# Tuning a minibinder for an Arthrobacter OmpR/PhoB-type domain

The target was an OmpR/PhoB-type domain-containing protein from an unclassified Arthrobacter.

Target sequence: MQLAAPTGSPSLSRRAVRYEGSYGSIELRGSTLRINGAPVRLAPAPLAVFGALLEARGAVLTRAHLASILPGVADAHALDMTVSRLRKALPDPRLVATVVKRGYRIPV

Starting binder: MTENERANRAIDRYMEVMGNPEARRRVLRELGRDYRPLFQRMAETAEDPDDRKHARYMLYLIDKNEREEAAEAAQ

Computed backbone of the complex, before any changes:
Amino acid sequence: MQLAAPTGSPSLSRRAVRYEGSYGSIELRGSTLRINGAPVRLAPAPLAVFGALLEARGAVLTRAHLASILPGVADAHALDMTVSRLRKALPDPRLVATVVKRGYRIPV
Amino acid sequence: MTENERANRAIDRYMEVMGNPEARRRVLRELGRDYRPLFQRMAETAEDPDDRKHARYMLYLIDKNEREEAAEAAQ
């Protein structure tokens, strides 16, 4: 009888990314995102963008940088659509701020 | 379901697969067949400027995909 894969670690050994910002306490651990303690589900492209902004800890990431992390088409229109969908999925859209002519950040 | 809701669900289908070239091509082909008139109406008449912009972008992607598939078929 072949053994099943180990029933696992409850969410993973990956480090959590935590950030206390103006509009919420944010924790990303593996694929689990929590904002103010509540789970938030994001599609893969919005999650990738939000994760990059979290890693930047309030710094501005350029539009070119963020577009480059999107798989497939790396252009400004794809990024704009992704940010729009991200904001709609967040409990507070102010968690992602536009910095005009620069890019985006999570406000401190 | 409203037209806006249908369009947003179609955009979400694309967003789920945009990183996978084969799935992206298939989904864009299906969206062109099933949703092109909806996106055309949204691009022209939606009150939200973001909805108009994203509908235009979806039409661009659909058209680009059709051109690419036609070019591949001609080889």
């Amino acid at each position: 009888m072949q053994l099943a894969a180990p029933t696992g670690s409850p969410s993973l050994s990956r480090r959590a990314v935590r950030y206390e910002g103006s509009y919420g306490s944010i924790e990303l651990r593996g694929s689990t995102l929590r904002i103010n303690g509540a789970p938030v589900r994001l599609a893969p492209a919005p999650l990738a963008v939000f994760g990059a902004l979290l890693e930047a800890r309030g710094a501005v990431l350029t539009r070119a940088h963020l577009a480059s992390i999107l798989p497939g088409v790396a252009d400004a229109h794809a990024l704009d659509m992704t940010v729009s969908r991200l904001r709609k999925a967040l409990p507070d859209p102010r968690l992602v701020a536009t910095v005009v002519k620069r890019g985006y950040r999570i406000p401190v | 379901m409203t037209e806006n809701e249908r369009a947003n669900r179609a955009i979400d289908r694309y967003m789920e697969v945009m990183g996978n070239p084969e799935a992206r091509r298939r989904v864009l082909r299906e969206l062109g067949r099933d949703y092109r008139p909806l996106f055309q109406r949204m691009a022209e008449t939606a009150e939200d400027p973001d909805d108009r912009k994203h509908a235009r972008y979806m039409l661009y992607l659909i058209d680009k995909n059709e051109r690419e598939e036609a070019a591949e078929a001609a080889q």

All structures and binding effects here were predicted by computer, not measured in a lab.

## Step 1: Asn8Phe and Glu16Pro

In the binder's first helix, Asn8 hydrogen-bonded to and lay against the target's Arg85, while Glu16 grazed target Ala43 and Pro44. The predicted binding call for the pair was a large loss. No reliable complex emerged. Phenylalanine cannot replace that hydrogen bond and proline disrupts helices, so either could have been responsible.

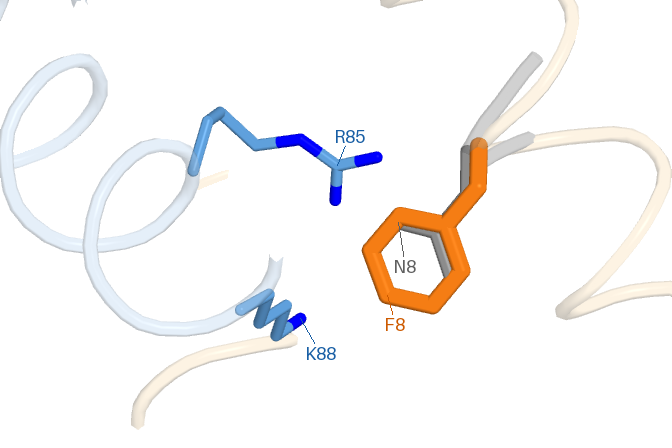
Asn8Phe, laid onto the earlier pose near Arg85 and Lys88, with the old side chain gray, the new one orange and target residues blue. Here and below, any dashes link polar atoms that lie close in one sampled model; the text follows the consensus of the predictions, so the two can differ.

## Step 2: Asn8Phe and Asp12Ala

Both original residues engaged the target's Arg85, Asn8 by a hydrogen bond and Asp12 by a salt bridge. So here's the deal: this variant was predicted to bind far worse. Its placement was again uncertain, probably because the arginine had lost both polar partners.

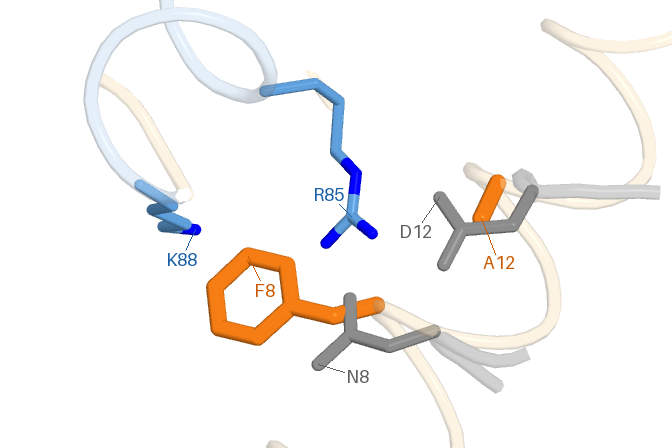
Asn8Phe and Asp12Ala near target Arg85 and Lys88.

## Step 3: Glu16Leu and Asp51Ser

Glu16 skimmed target Ala43 and Pro44, and Asp51, in the binder's third helix, brushed target Lys88. The sequence containing both mutations bound more loosely in the model. Leu16 settled against Pro44 and Ser51 remained marginal, while binder Asn8 stopped packing against target Arg85. Removing two acids near a basic surface may have cost more than the new hydrophobic contact returned.

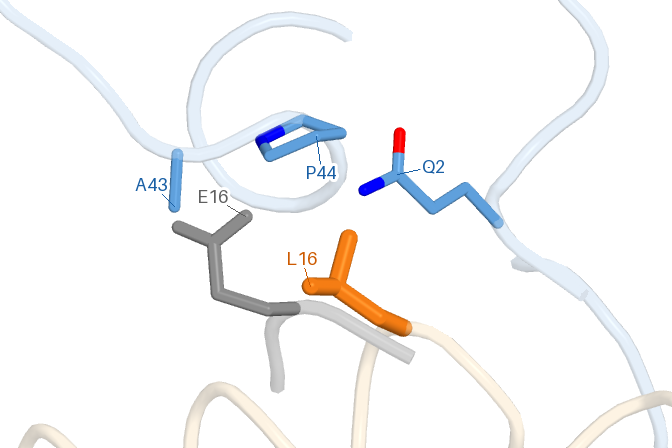
Glu16Leu with target Gln2, Ala43 and Pro44.

## Step 4: Tyr14Phe

Tyr14, in the first helix, rested on the target's Met81. The computed call for Tyr14Phe was a gain, making it the incumbent. Phe14 kept that contact, and binder Met18 picked up target Val73. Dropping the hydroxyl while keeping the ring probably suited this greasy patch, since burying a polar group without a partner is costly.

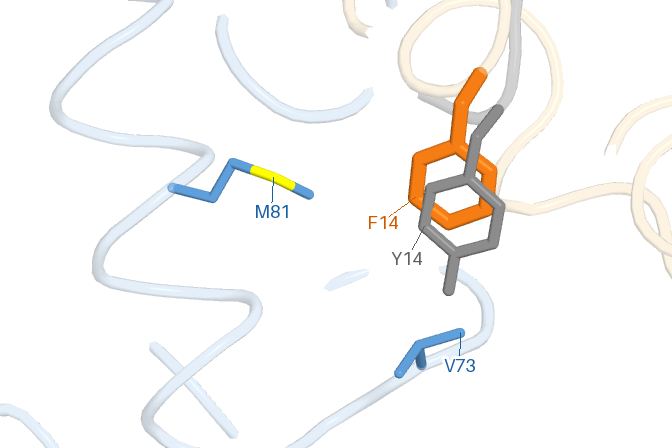
Tyr14Phe beside target Val73 and Met81.

## Step 5: Asp51Glu

In the new incumbent, Asp51 formed a salt bridge with target Lys88. The Asp51Glu variant was predicted to bind about the same, and it was not kept. The longer glutamate only grazed the lysine, suggesting that this particular bridge mattered little, at least while the charge remained.

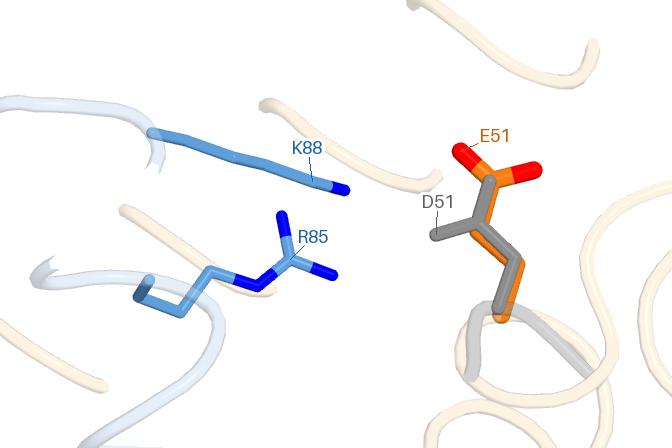
Asp51Glu near target Arg85 and Lys88.

## Step 6: Ile11Arg and Phe14Asp

Both first-helix residues leaned on the target's Met81, and Ile11 also touched its Arg85. The sequence containing these mutations was expected to bind much more loosely. It had no dependable docked position. Two charges had replaced hydrophobic cover for the methionine, and Arg11 may also have repelled Arg85.

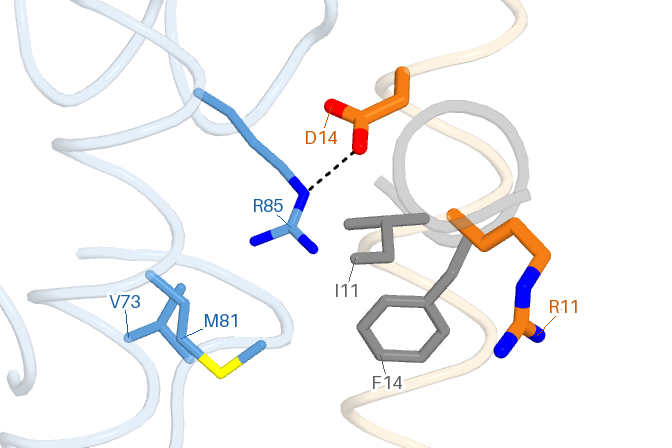
Ile11Arg and Phe14Asp with target Val73, Met81 and Arg85.

## Step 7: Phe14Ile and Glu16Ile

Phe14 covered target Met81, while Glu16 now made a salt bridge with target Arg41 and sat against Ala43. The predicted call was a heavy loss. Ile14 found no lasting contact, Ile16 met target Pro44, and the binder shifted. Its Asn8 lost packing against target Arg85, and its Met15 left target Pro46 and Thr82.

New links from binder Asp48 to target Lys88 and from binder Asp50 to target Ser84 did not compensate. Isoleucine may have lacked the ring's reach, though the missing Arg41 bridge could also explain the result.

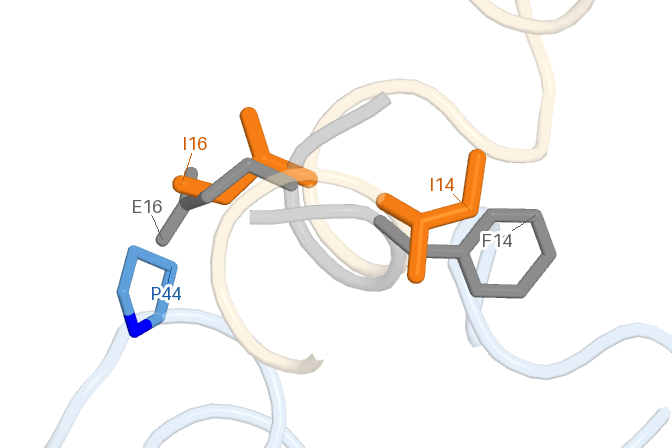
Glu16Ile and Phe14Ile near target Pro44, with the old binder laid onto the new pose.

## Step 8: Arg24Asp and Asp50His

Arg24, in the second helix, brushed target Gly72 and Val73, and Asp50, in the third, brushed target Ser84. Here's the deal with this variant: modelled binding was far worse. The complex could not be placed with confidence, a result those faint contacts did not explain.

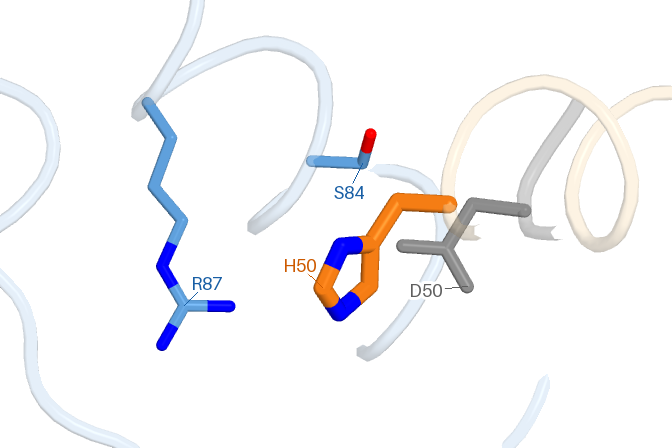
Asp50His near target Ser84 and Arg87.

## Step 9: Leu61Asn

Leu61, in the third helix, had no consistent contact with the target. The sequence containing Leu61Asn bound much more loosely in the prediction. Asn61 made no stable contact either, but binder Met58 lost target Met81 and binder Met15 lost target Pro46, although the Asp48 and Asp50 links from step 7 reappeared. Leucine probably supported the binder's own packing, holding its interface residues in place.

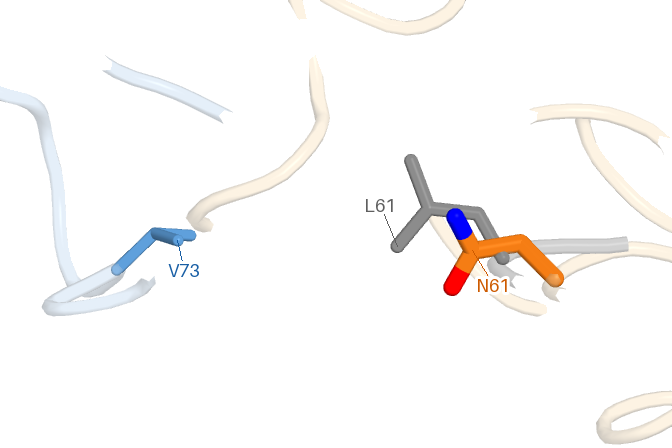
Leu61Asn near target Val73.

## Step 10: Glu16Ala and His54Met

Glu16 engaged target Arg41 and Ala43, and His54, in the third helix, lay against target Met81. The computed call was a large loss. Met54 touched both Met81 and target Arg85, and binder Lys53 gained a salt bridge to target Asp80, but Ala16 held on to nothing. Losing the Arg41 bridge was a plausible cause, although the methionine could have contributed.

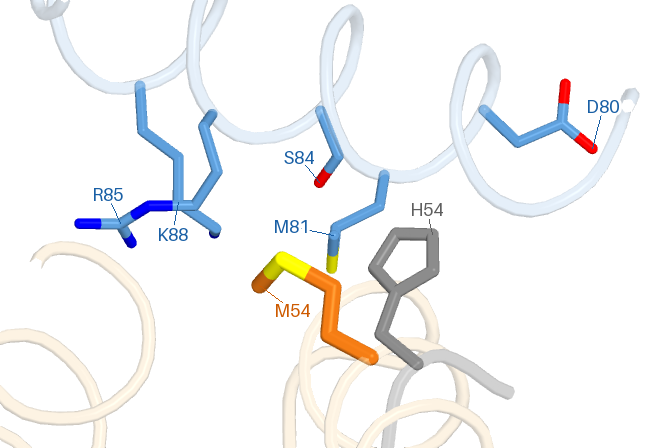
His54Met among target Asp80, Met81, Ser84, Arg85 and Lys88.

## Step 11: Ile11Asn

Ile11 nestled against the target's Met81 and Arg85. The Ile11Asn variant was predicted to bind far worse, and no convincing bound arrangement emerged. This single mutation suggested that position 11 needed hydrophobic bulk, consistent with the arginine result in step 6.

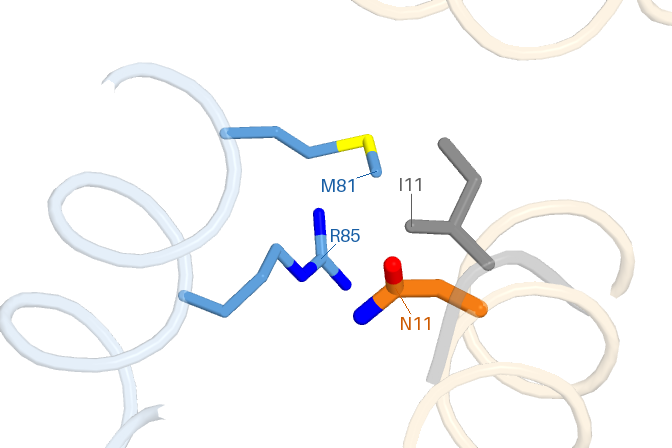
Ile11Asn, laid onto the earlier pose beside target Met81 and Arg85.

## Step 12: Glu16Arg

Glu16 paired with target Arg41 and rested on Ala43. The sequence containing Glu16Arg bound more loosely in the model. Arg16 made no lasting contact, while binder Met15 and Met18 lost target Pro46 and Pro71, respectively. Reversing the charge removed the salt bridge and likely added repulsion from Arg41.

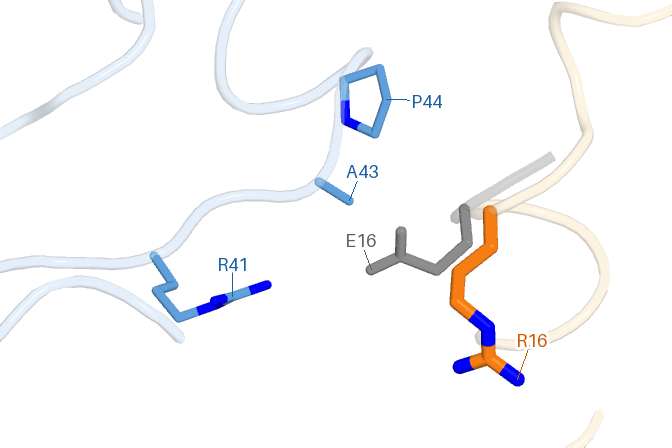
Glu16Arg with target Arg41, Ala43 and Pro44.

## Step 13: Asp50Tyr and His54Asn

Asp50 grazed target Ser84, and His54 sat on target Met81. The predicted call for this pair was a gain, so it became the incumbent, with Phe14 retained. Tyr50 still only skimmed Ser84, whereas Asn54 kept the Met81 contact and hydrogen-bonded to the serine. Binder Lys53 bridged to target Asp80, and binder Met18 traded target Pro71 for Ala45.

The compact amide seemed a good match for a spot between a methionine and a hydroxyl, but the two mutations were not separated.

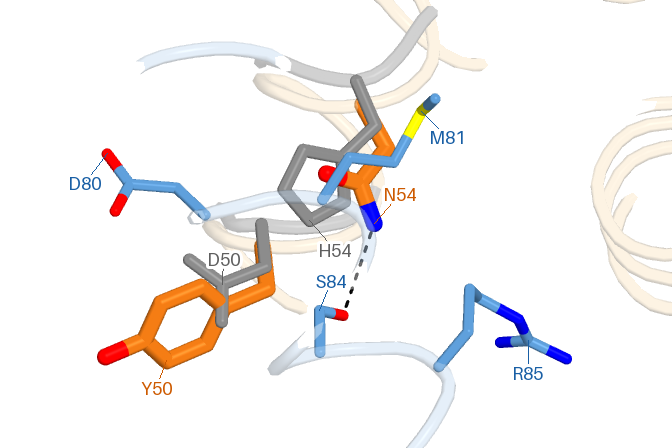
His54Asn and Asp50Tyr with target Asp80, Met81, Ser84 and Arg85.

## Step 14: Asp12Asn and Glu16Ala

Asp12 and Glu16 formed salt bridges with the target's Arg85 and Arg41, respectively. So here's the deal: the variant was expected to bind much worse. Asn12 kept a hydrogen bond to Arg85, but Ala16 had no steady partner. Binder Met18 swapped target Ala45 back for Pro71, and binder Asp51 bridged to target Lys88. Apparently neither that bridge nor a neutral hydrogen bond could replace the original charge pairs.

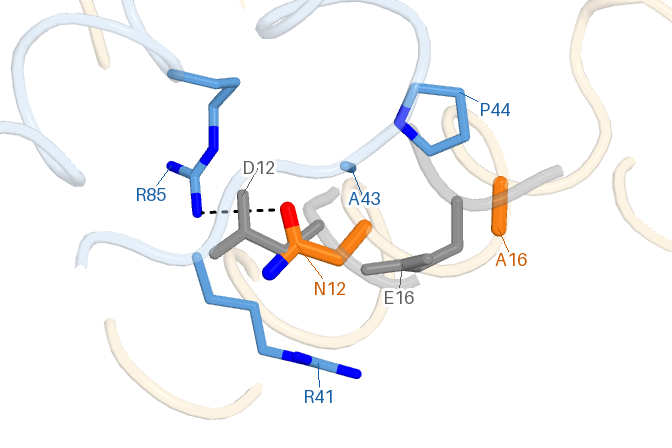
Glu16Ala and Asp12Asn with target Arg41, Ala43, Pro44 and Arg85.

## Step 15: Asp12Ser and Glu16Val

These mutations replaced the same two acids, the partners of target Arg85 and Arg41. The sequence containing them was modelled as binding far more loosely. No trustworthy pose was found. Both replacements were short, uncharged and less helix-friendly than alanine, so lost electrostatics and a less stable helix could each have played a part.

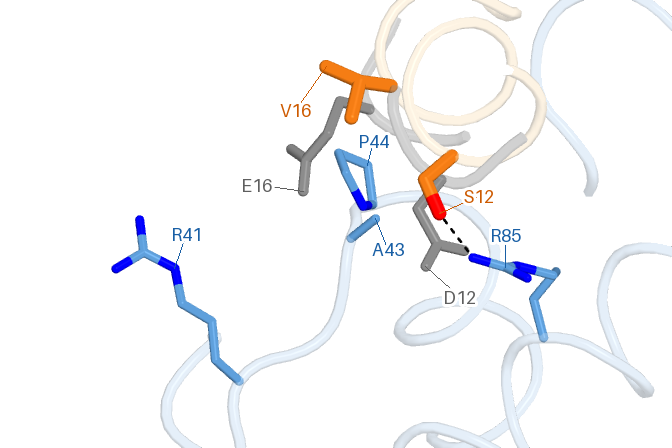
Glu16Val and Asp12Ser with target Arg41, Ala43, Pro44 and Arg85.

## Step 16: Asp48Ala and Asn54Tyr

Asp48, in a binder loop, brushed target Lys88, while Asn54 touched target Met81 and hydrogen-bonded to Ser84. The computed call was a large loss. The binder's position became uncertain. Tyrosine may have been too bulky for the site, and alanine removed an acid that could have capped the third helix.

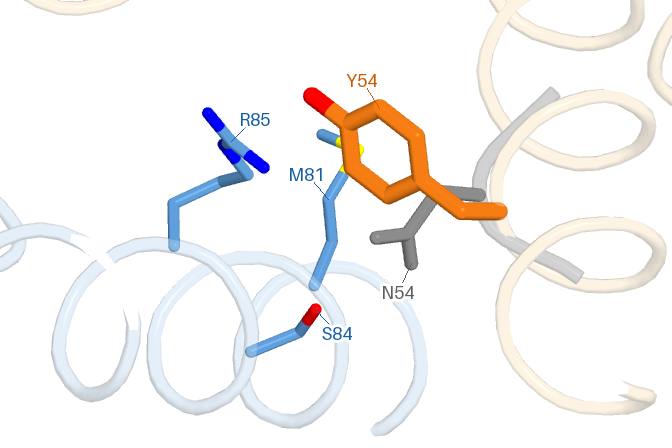
Asn54Tyr, laid onto the earlier pose near target Met81, Ser84 and Arg85.

## Step 17: Arg26Glu and Tyr50Asp

Arg26, in the second helix, had no regular target contact, and Tyr50 grazed target Ser84. This variant was predicted to bind better and became the incumbent. The restored Asp50 sat against Ser84, while Glu26 stayed off the interface. Binder Arg24 gained target Val73, and binder Met15 lost target Arg85. Both mutations made the binder more negative, which may have suited the basic target surface, but neither was tested alone.

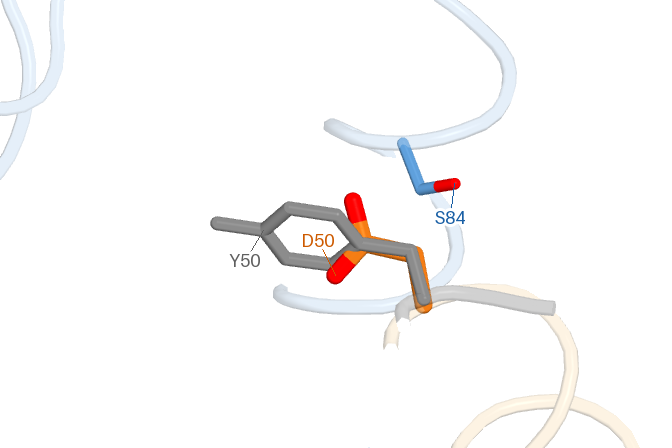
Tyr50Asp beside target Ser84.

## The resulting design

The step 17 design was the best overall, carrying Tyr14Phe, Arg26Glu and His54Asn, with position 50 back to aspartate. It was predicted to bind far better than the start, with a confidently modelled interface.

Final binder: MTENERANRAIDRFMEVMGNPEARREVLRELGRDYRPLFQRMAETAEDPDDRKNARYMLYLIDKNEREEAAEAAQ

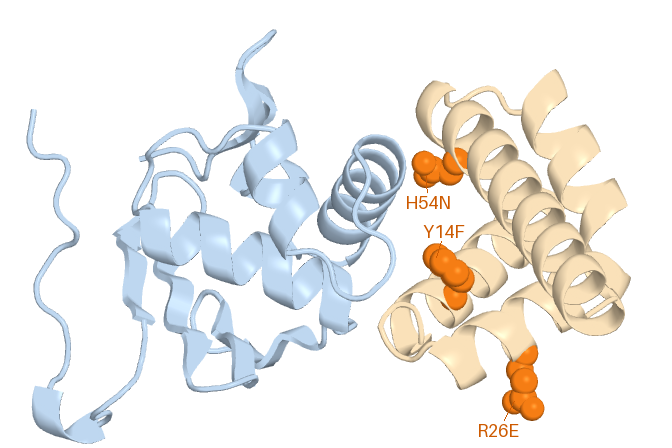
The final complex, with the target pale blue, the binder pale orange and the side chains that differ from the start as orange spheres.

## What this target wants from a binder

The predictions favored hydrophobic cover around the target's Met81, supplied by binder Ile11, Phe14, Tyr57 and Met58. Phenylalanine outperformed tyrosine at position 14. Tyr57, never mutated, also hydrogen-bonded to target Asp75 and touched His77 and Ala78. Binder Met15 extended the packing to target Pro46 and Thr82, and binder Met18 to target Ala45, Leu70 and Val73.

Around that center, the models favored polar partners for the target's basic residues: binder Asn8 and Asp12 for Arg85, and Glu16 for Arg41. Target Lys88 ended up paired with binder Asp48, though its partner varied. Beside target Ser84, the best design placed a compact hydrogen-bonding residue, Asn54, and a small acid, Asp50.

The predictions argued against polar or charged residues at binder position 11, losing the ring at 14, removing the acids at 12 and 16, and large hydrophobic residues at 54, although much of that evidence came from paired mutations. They also favored keeping Leu61, which appeared to support the interface from within the binder.